# Nanobody edits against a DUF2226 domain-containing protein

The target is a DUF2226 domain-containing protein from Syntrophoarchaeum.

Target sequence: MEIDAYRMAGGKLLLTIGRLNIELEEEYANELRKQLEMTEWLEGLLELDEERLDDFREDMLVLITTESEIEMAPREKGLATQFMKGEYTKATLKNILELGMRADIDATRRIVSKYLS

Starting nanobody, numbered sequentially along the chain: QVKLEESGGGLVQAGGSLRLSCAASGRTDSILYMGWFRQTPGKERELVAAIFWSSGRTHYADSVKGRFTISRDNAKSTVYLQMNSLKPEDTAVYYCAAFDLEEMEFYWGPGTQVTVSS

The predicted pose of the binder on its target:
């Protein structure tokens, strides 16, 4: 009740929290939408059995390794390596989703939808 | 170290077929998947097909689905790309590649030219 969101012209987002009105420019509104979408995906992925997660891993691995412009910080690389070895935690799954969205958000969305329909 | 050697490229008429081979030698125990990329002058390499070493699961570019088949020899570290119904737009240098988990990098073959004439 105290929080509302309104789509505005030019891709902007208006958030109202009590008397506070926050207008997000398109760039930040798009980032917020990505973060919310990823949160829902993460909950769904954490519910998958290992066989489905293994297939998801292979799809994401192809996406991540073929995109030549992805730079990984040391922490991101460590979590990605754990994921590639089949370690499925909240941290490893969130990291791979973020890397996938950086590489190609539409491809990431398509891959995730195969497993979370 | 991993060494990749391609063979099987050449000149073929449109509608024809070719089969590419790639043999891997050296330390191959940390390879997660192998595949084929292709490149035309002035463009970036693009993934054509990949096969995961342990699962055998395959992935294809949309432009080659239904025409190309990637496979492997269970007894050897060799990957094949069967290319059918070839089109002039398939003309490129084809590179075998292997993704190594320990290095987190690709090993690349020297490439083989495939030319499809109309």
């Amino acid at each position: 009740m105290e929080i509302d969101a309104y789509r505005m012209a030019g891709g902007k987002l208006l958030l109202t929290i009590g008397r506070l009105n926050i207008e997000l420019e398109e760039e930040y509104a798009n980032e917020l939408r990505k973060q919310l979408e990823m949160t829902e995906w993460l909950e769904g992925l954490l519910e998958l059995d290992e066989e489905r997660l293994d297939d998801f891993r292979e799809d994401m691995l192809v996406l991540i390794t073929t995109e030549s412009e992805i730079e990984m910080a040391p922490r991101e690389k460590g979590l990605a390596t754990q994921f590639m070895k089949g370690e499925y935690t909240k941290a490893t799954l969130k990291n791979i989703l973020e890397l996938g969205m950086r590489a190609d958000i539409d491809a990431t969305r398509r891959i995730v939808s195969k497993y979370l329909s | 170290q991993v060494k990749l050697e391609e063979s099987g490229g050449g000149l073929v008429q449109a509608g024809g077929s070719l089969r590419l081979s790639c043999a891997a030698s050296g330390r191959t125990d940390s390879i997660l998947y192998m595949g084929w990329f292709r490149q035309t002058p002035g463009k970036e390499r693009e993934l054509v097909a990949a096969i995961f070493w342990s699962s055998g699961r395959t992935h294809y570019a949309d432009s080659v689905k239904g025409r190309f088949t990637i496979s492997r020899d269970n007894a050897k570290s060799t990957v094949y790309l069967q290319m059918n119904s070839l089109k002039p737009e398939d003309t490129a240098v084809y590179y075998c590649a292997a993704f190594d988990l320990e290095e987190m990098e690709f090993y690349w073959g020297p490439g083989t030219q495939v030319t499809v004439s109309s």

All structures and binding effects here are computed, not measured, so they could be mistaken.

## CDR2 and CDR3 at the target's helices

In simulations, the Ser55Arg and Phe106Leu design is predicted to bind more favorably than the starting nanobody. In CDR2, Ser55 offers only a hydrogen bond to target Glu58. Arginine forms salt bridges with target Asp55 and Glu58, and rests against Asp54 while hydrogen bonding to its backbone. In CDR3, Leu106 gives up most of phenylalanine's contact with target Thr65. A positive charge meeting an acidic patch is the likelier benefit, though neither edit is tested alone. Both are kept.

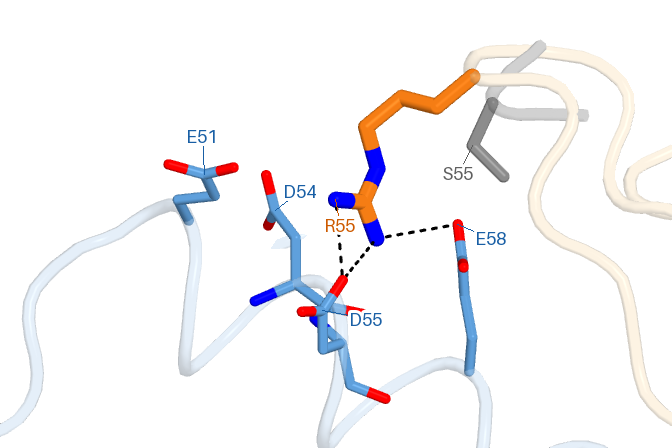
Ser55Arg beside target Glu51, Asp54, Asp55 and Glu58, with the old side chain gray, the new one orange and target residues blue. Here and below, any dashes link polar atoms that lie close in one sampled model; the discussion ignores those that don't recur across predictions.

As far as predicted binding goes, Ser54Asn with Phe99Gly is detrimental. Binder position 54 has little contact before or after, but glycine removes the CDR3 ring that lies against target Thr65. Other contacts shift, apparently without making up for that lost surface.

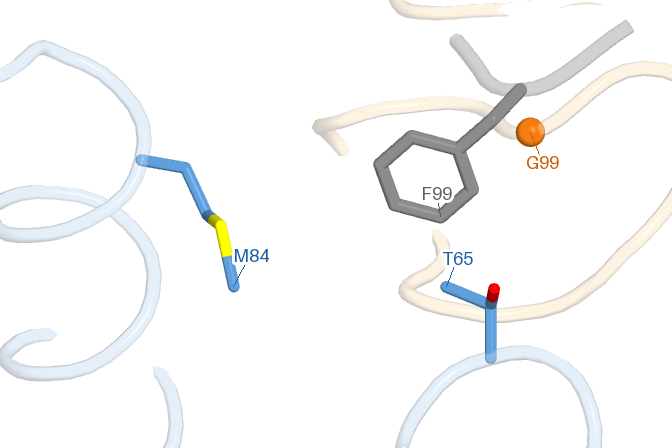
Phe99Gly with target Thr65 and Met84.

Arg57Lys with His59Val is expected to weaken the complex greatly. Binder Arg57 bridges target Asp55, Glu58 and Asp59 and hydrogen bonds to Tyr115, despite the like charge of Lys114 nearby. Lysine keeps only the Asp55 bridge and loses Tyr115, while valine gives up histidine's packing on target Val62. Both losses may contribute.

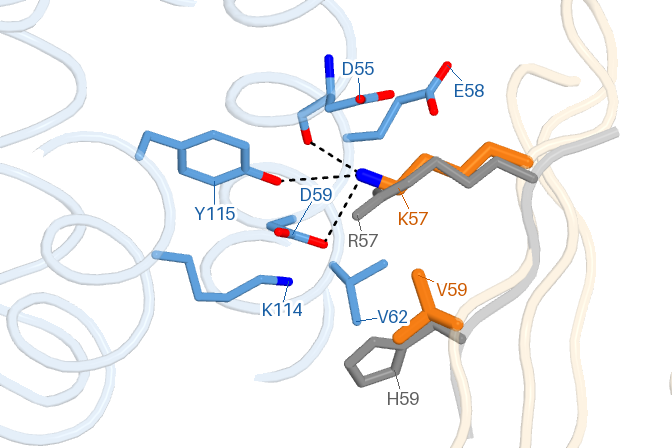
Arg57Lys and His59Val with target Asp55, Glu58, Asp59, Val62, Lys114 and Tyr115.

The Phe99Asp design is predicted to bind worse than the best design so far. Like glycine, aspartate loses target Thr65, and a new bridge from binder Glu103 to target Lys77 does not rescue it. This single edit suggests that position 99 needs nonpolar bulk.

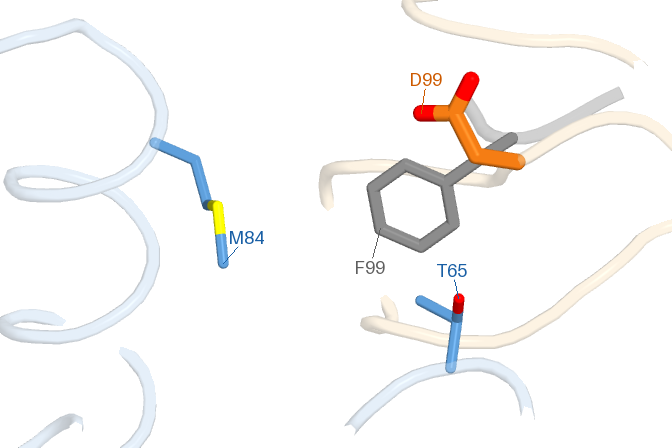
Phe99Asp with target Thr65 and Met84.

## CDR1 and the neighboring loops

If the binder takes Tyr33Thr, Arg55Lys, Leu101Trp and Met104Gln, its complex is predicted to form far less readily. The original residues supply a hydrogen bond to target Thr65, the acidic-patch bridges, and packing on target Lys77, Met84 and Lys85. The variant has no reliable pose, so no single edit can be blamed.

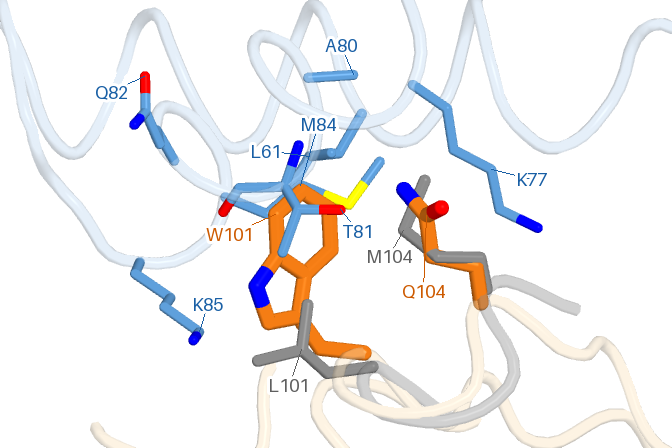
Leu101Trp and Met104Gln laid onto the earlier pose, near target Leu61, Lys77, Thr81, Met84 and Lys85.

Adding Leu32Ile should leave predicted binding about the same. Leucine in CDR1 touches target Leu61 and isoleucine makes no lasting contact, so that contact seems to matter little. Leu32 stays.

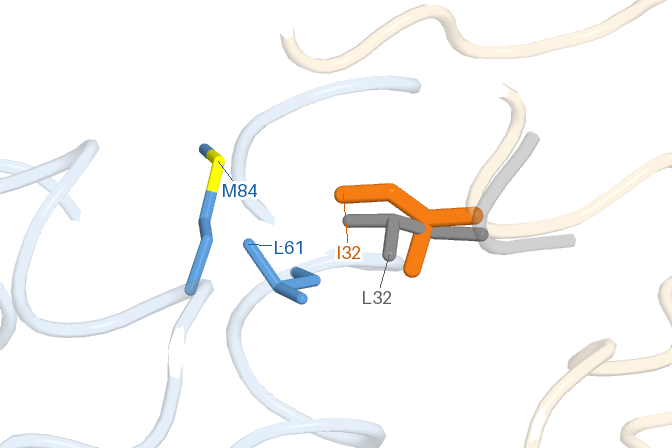
Leu32Ile with target Leu61 and Met84.

## CDR2 and the acidic patch

With Arg57Lys alone, the computed binding is less favorable than for the best design so far. Lysine bridges target Asp55 and Asp59 but loses the Glu58 bridge and the Tyr115 hydrogen bond. Charge alone seems insufficient: arginine's broad guanidinium group can serve more partners than lysine's single amine.

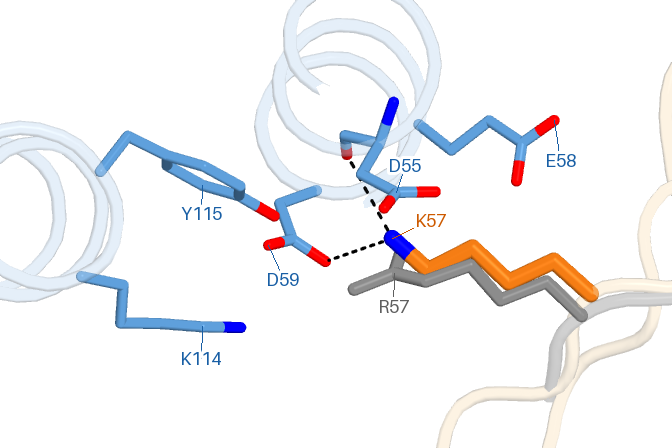
Arg57Lys with target Asp55, Glu58, Asp59, Lys114 and Tyr115.

For predicted binding, Phe52Tyr with Arg57Lys is strongly detrimental. Binder Phe52 sits against target Glu58, Leu61 and Val62, a partly nonpolar surface where a hydroxyl could be awkward. With no dependable pose, and lysine already costly, that remains a guess.

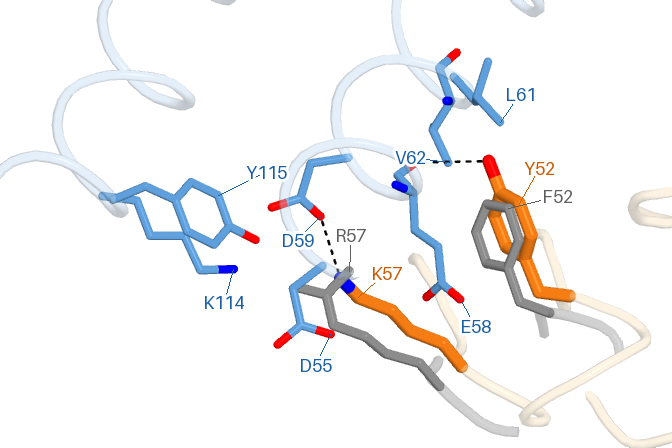
Arg57Lys and Phe52Tyr with target Asp55, Glu58, Asp59, Leu61, Val62 and Tyr115.

Thr58Ala is expected to strengthen the complex. Neither side chain at this binder position makes steady contact, although neighboring His59 now rests on target Glu58. The smaller residue may let CDR2 settle differently, but the contacts do not really explain the gain. Ala58 joins the best design so far.

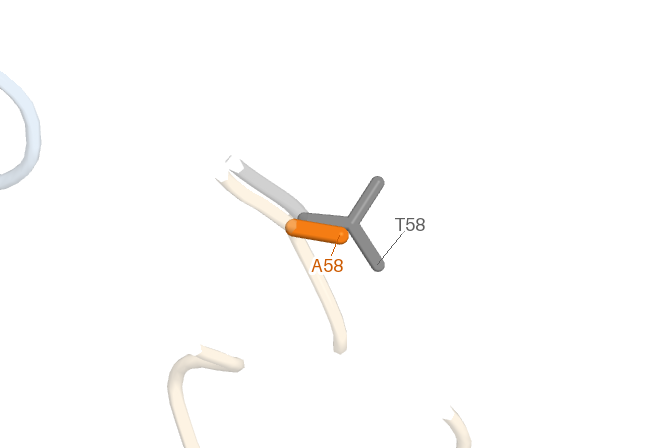
Thr58Ala, with no target residue close enough to draw.

The Arg55Ile and Leu106Ala design is predicted to bind much worse, and its pose is uncertain. Isoleucine cannot replace arginine's bridges to target Asp55 and Glu58. Since Leu106 only grazes target Thr65, the lost charge is the stronger suspect.

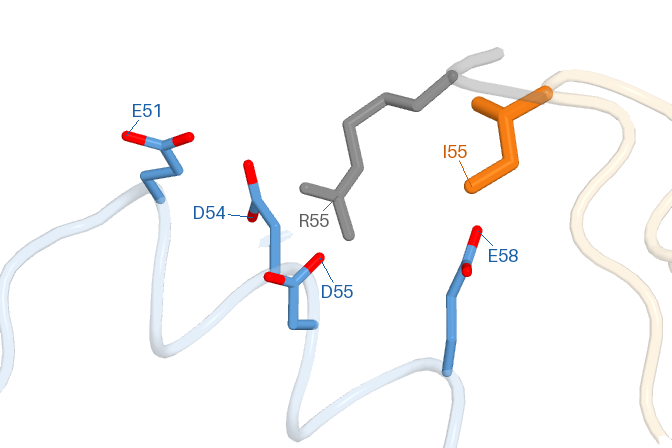
Arg55Ile with target Glu51, Asp54, Asp55 and Glu58.

## Across the three loops

With Leu32Ile, Tyr33Phe, Arg55Ser and Met104Phe, the complex is predicted to form less readily. Ile32 loses leucine's current contact with target Met84, and Phe33 swaps the hydrogen bond to target Thr65 for packing on Thr65 and Thr66. Phe104 trades target Met84 for Ala80. Ser55 retains just a hydrogen bond to target Glu58, so lost polar interactions plausibly account for the decline.

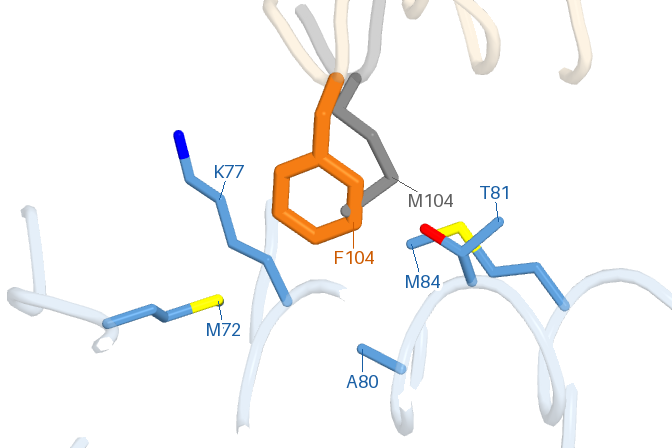
Met104Phe with target Met72, Lys77, Ala80, Thr81 and Met84.

Adding Arg55Ser, Phe99Leu, Glu103Asp and Leu106Phe should make modelled binding far weaker. Ser55 again loses the salt bridges, and binder Arg57 also loses its bridge to target Asp55. Leu99 keeps target Thr65 but drops Met84, which Phe99 now reaches. Position 103 stays marginal, and Phe106 regains packing on target Thr65. The thinner CDR2 network is a likely cause.

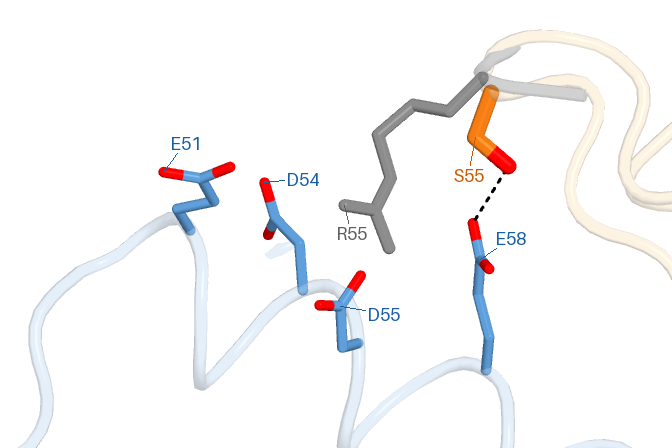
Arg55Ser with target Glu51, Asp54, Asp55 and Glu58.

In simulations, Arg57Lys, now in the Ala58 background, is predicted to bind less favorably than the best design so far. Of arginine's whole network, only the bridge to target Asp55 survives, reinforcing the case for guanidinium here.

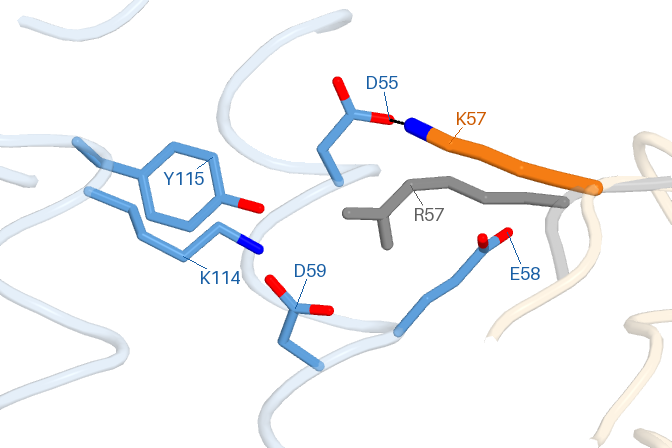
Arg57Lys with target Asp55, Glu58, Asp59, Lys114 and Tyr115.

As for predicted binding, combining Leu32Asp, Phe52Pro, Arg57Ala and Phe99Trp is very harmful. No trustworthy pose emerges. Alanine cannot form arginine's bridges, proline removes the aromatic ring against target Leu61 and Val62, and the other edits alter two residues touching target Met84. Their shares cannot be separated.

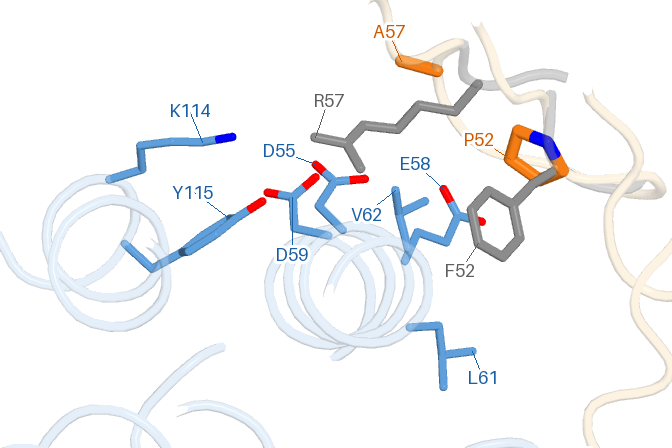
Arg57Ala and Phe52Pro laid onto the earlier pose, near target Asp55, Glu58, Asp59, Leu61, Val62 and Tyr115.

Leu32Arg, Tyr33Ser, Phe52Tyr and Leu106Phe together are expected to weaken the complex. Arg32 loses target Met84, and Ser33 is left brushing target Thr65. Tyr52 takes over the Thr65 hydrogen bond while keeping Leu61 and Val62, so its hydroxyl can be accommodated. Phe106 packs against target Thr65 and Ser68. However, both CDR2 arginines lose their hydrogen bonds to the target backbone, suggesting a shifted fit that suits the acidic patch less well.

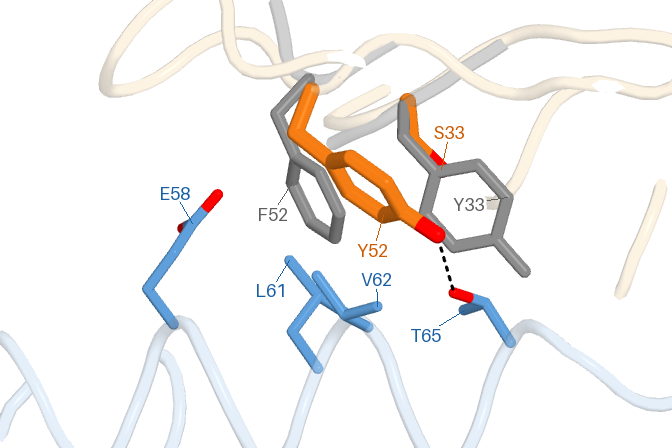
Phe52Tyr and Tyr33Ser with target Glu58, Leu61, Val62 and Thr65, the old binder laid onto the new pose.

## CDR3 around Met84 and the lysines

The design with Phe99Leu, Leu101Asn, Glu103Asp and Met104Val is predicted to bind better than the best design so far. Leu99 holds target Thr65 and Met84 and adds Leu61. Asn101 keeps target Lys85 but releases Met84, Val104 keeps Met72 and Met84 but releases Lys77, and Asp103 remains peripheral. Unedited binder Glu102 gains a bridge to target Lys85.

Smaller side chains may let the loop seat better, but credit belongs to the set, and all four are kept. Leu99 and Asp103 also appear in the earlier design that lacks Arg55, so context evidently matters.

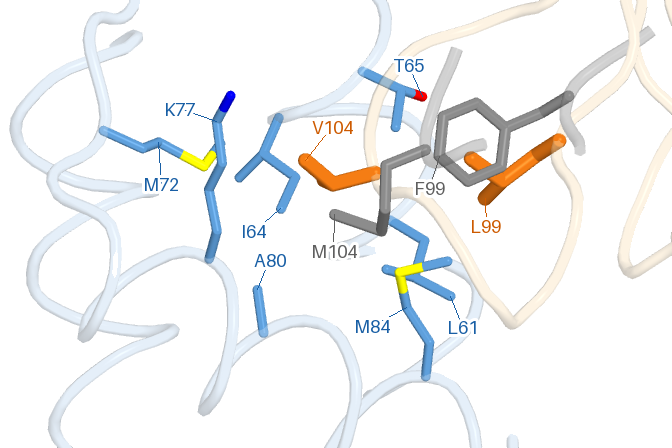
Met104Val and Phe99Leu with target Leu61, Ile64, Thr65, Met72, Lys77, Ala80 and Met84.

If the binder takes Asp100Met and Glu105Asp, the complex is predicted to form about as readily. Position 100 only skims target Met84 either way, and Asp105 preserves glutamate's bridge to target Lys77. Binder Val104 gains contact with Lys77 while Asn101 and Glu102 lose target Lys85, which may even out. Neither edit is kept.

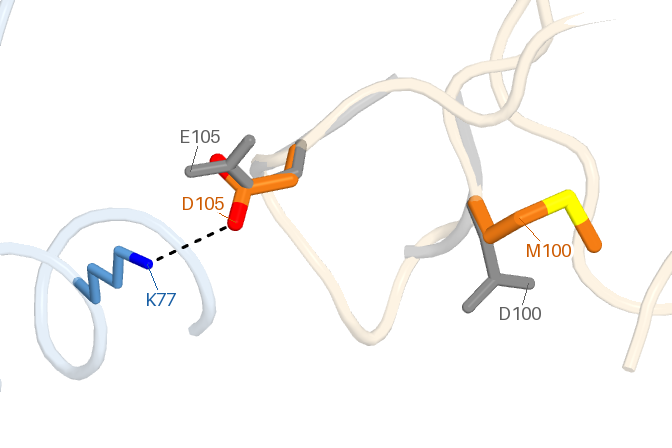
Glu105Asp and Asp100Met with target Lys77.

## What this target wants from a binder

The best design overall carries Ser55Arg, Thr58Ala, Phe99Leu, Leu101Asn, Glu103Asp, Met104Val and Phe106Leu. It is predicted to bind far better than the start, with a confidently modelled interface.

Final sequence: QVKLEESGGGLVQAGGSLRLSCAASGRTDSILYMGWFRQTPGKERELVAAIFWSRGRAHYADSVKGRFTISRDNAKSTVYLQMNSLKPEDTAVYYCAALDNEDVELYWGPGTQVTVSS

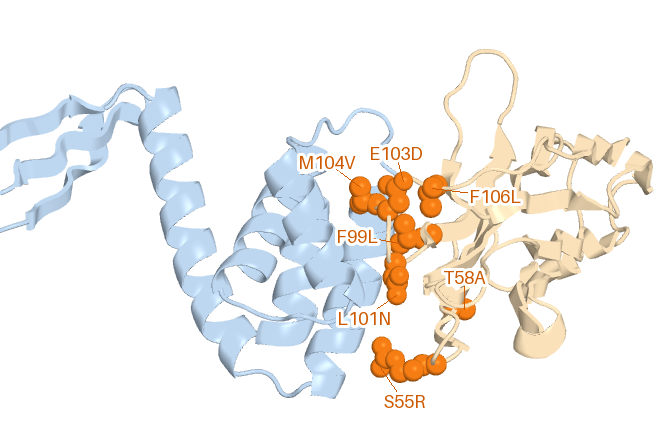
The whole final complex, with the target pale blue, the binder pale orange and side chains that differ from the start as orange spheres.

The predictions favor arginines at binder positions 55 and 57, facing target Asp54, Asp55, Glu58 and Asp59. The evidence is clearest at 57, where even lysine falls short. Position 55 is only ever edited in combinations, but every design that gives up its arginine is predicted to fare worse. Alanine is preferred to threonine at binder position 58, for reasons that remain unclear.

In the middle of the interface, the favored designs keep binder Phe52 against target Leu61 and Val62, His59 against Val62, and Tyr33 hydrogen bonded to Thr65. Binder position 99 appears to need a hydrophobic side chain, with leucine reaching target Leu61, Thr65 and Met84. Around it, Val104 covers target Met72 and Met84, while binder Glu102 and Glu105 pair with target Lys85 and Lys77.

The predictions argue against replacing either arginine or putting glycine or aspartate at 99. They show little to gain from isoleucine at 32, or from methionine at 100 paired with aspartate at 105.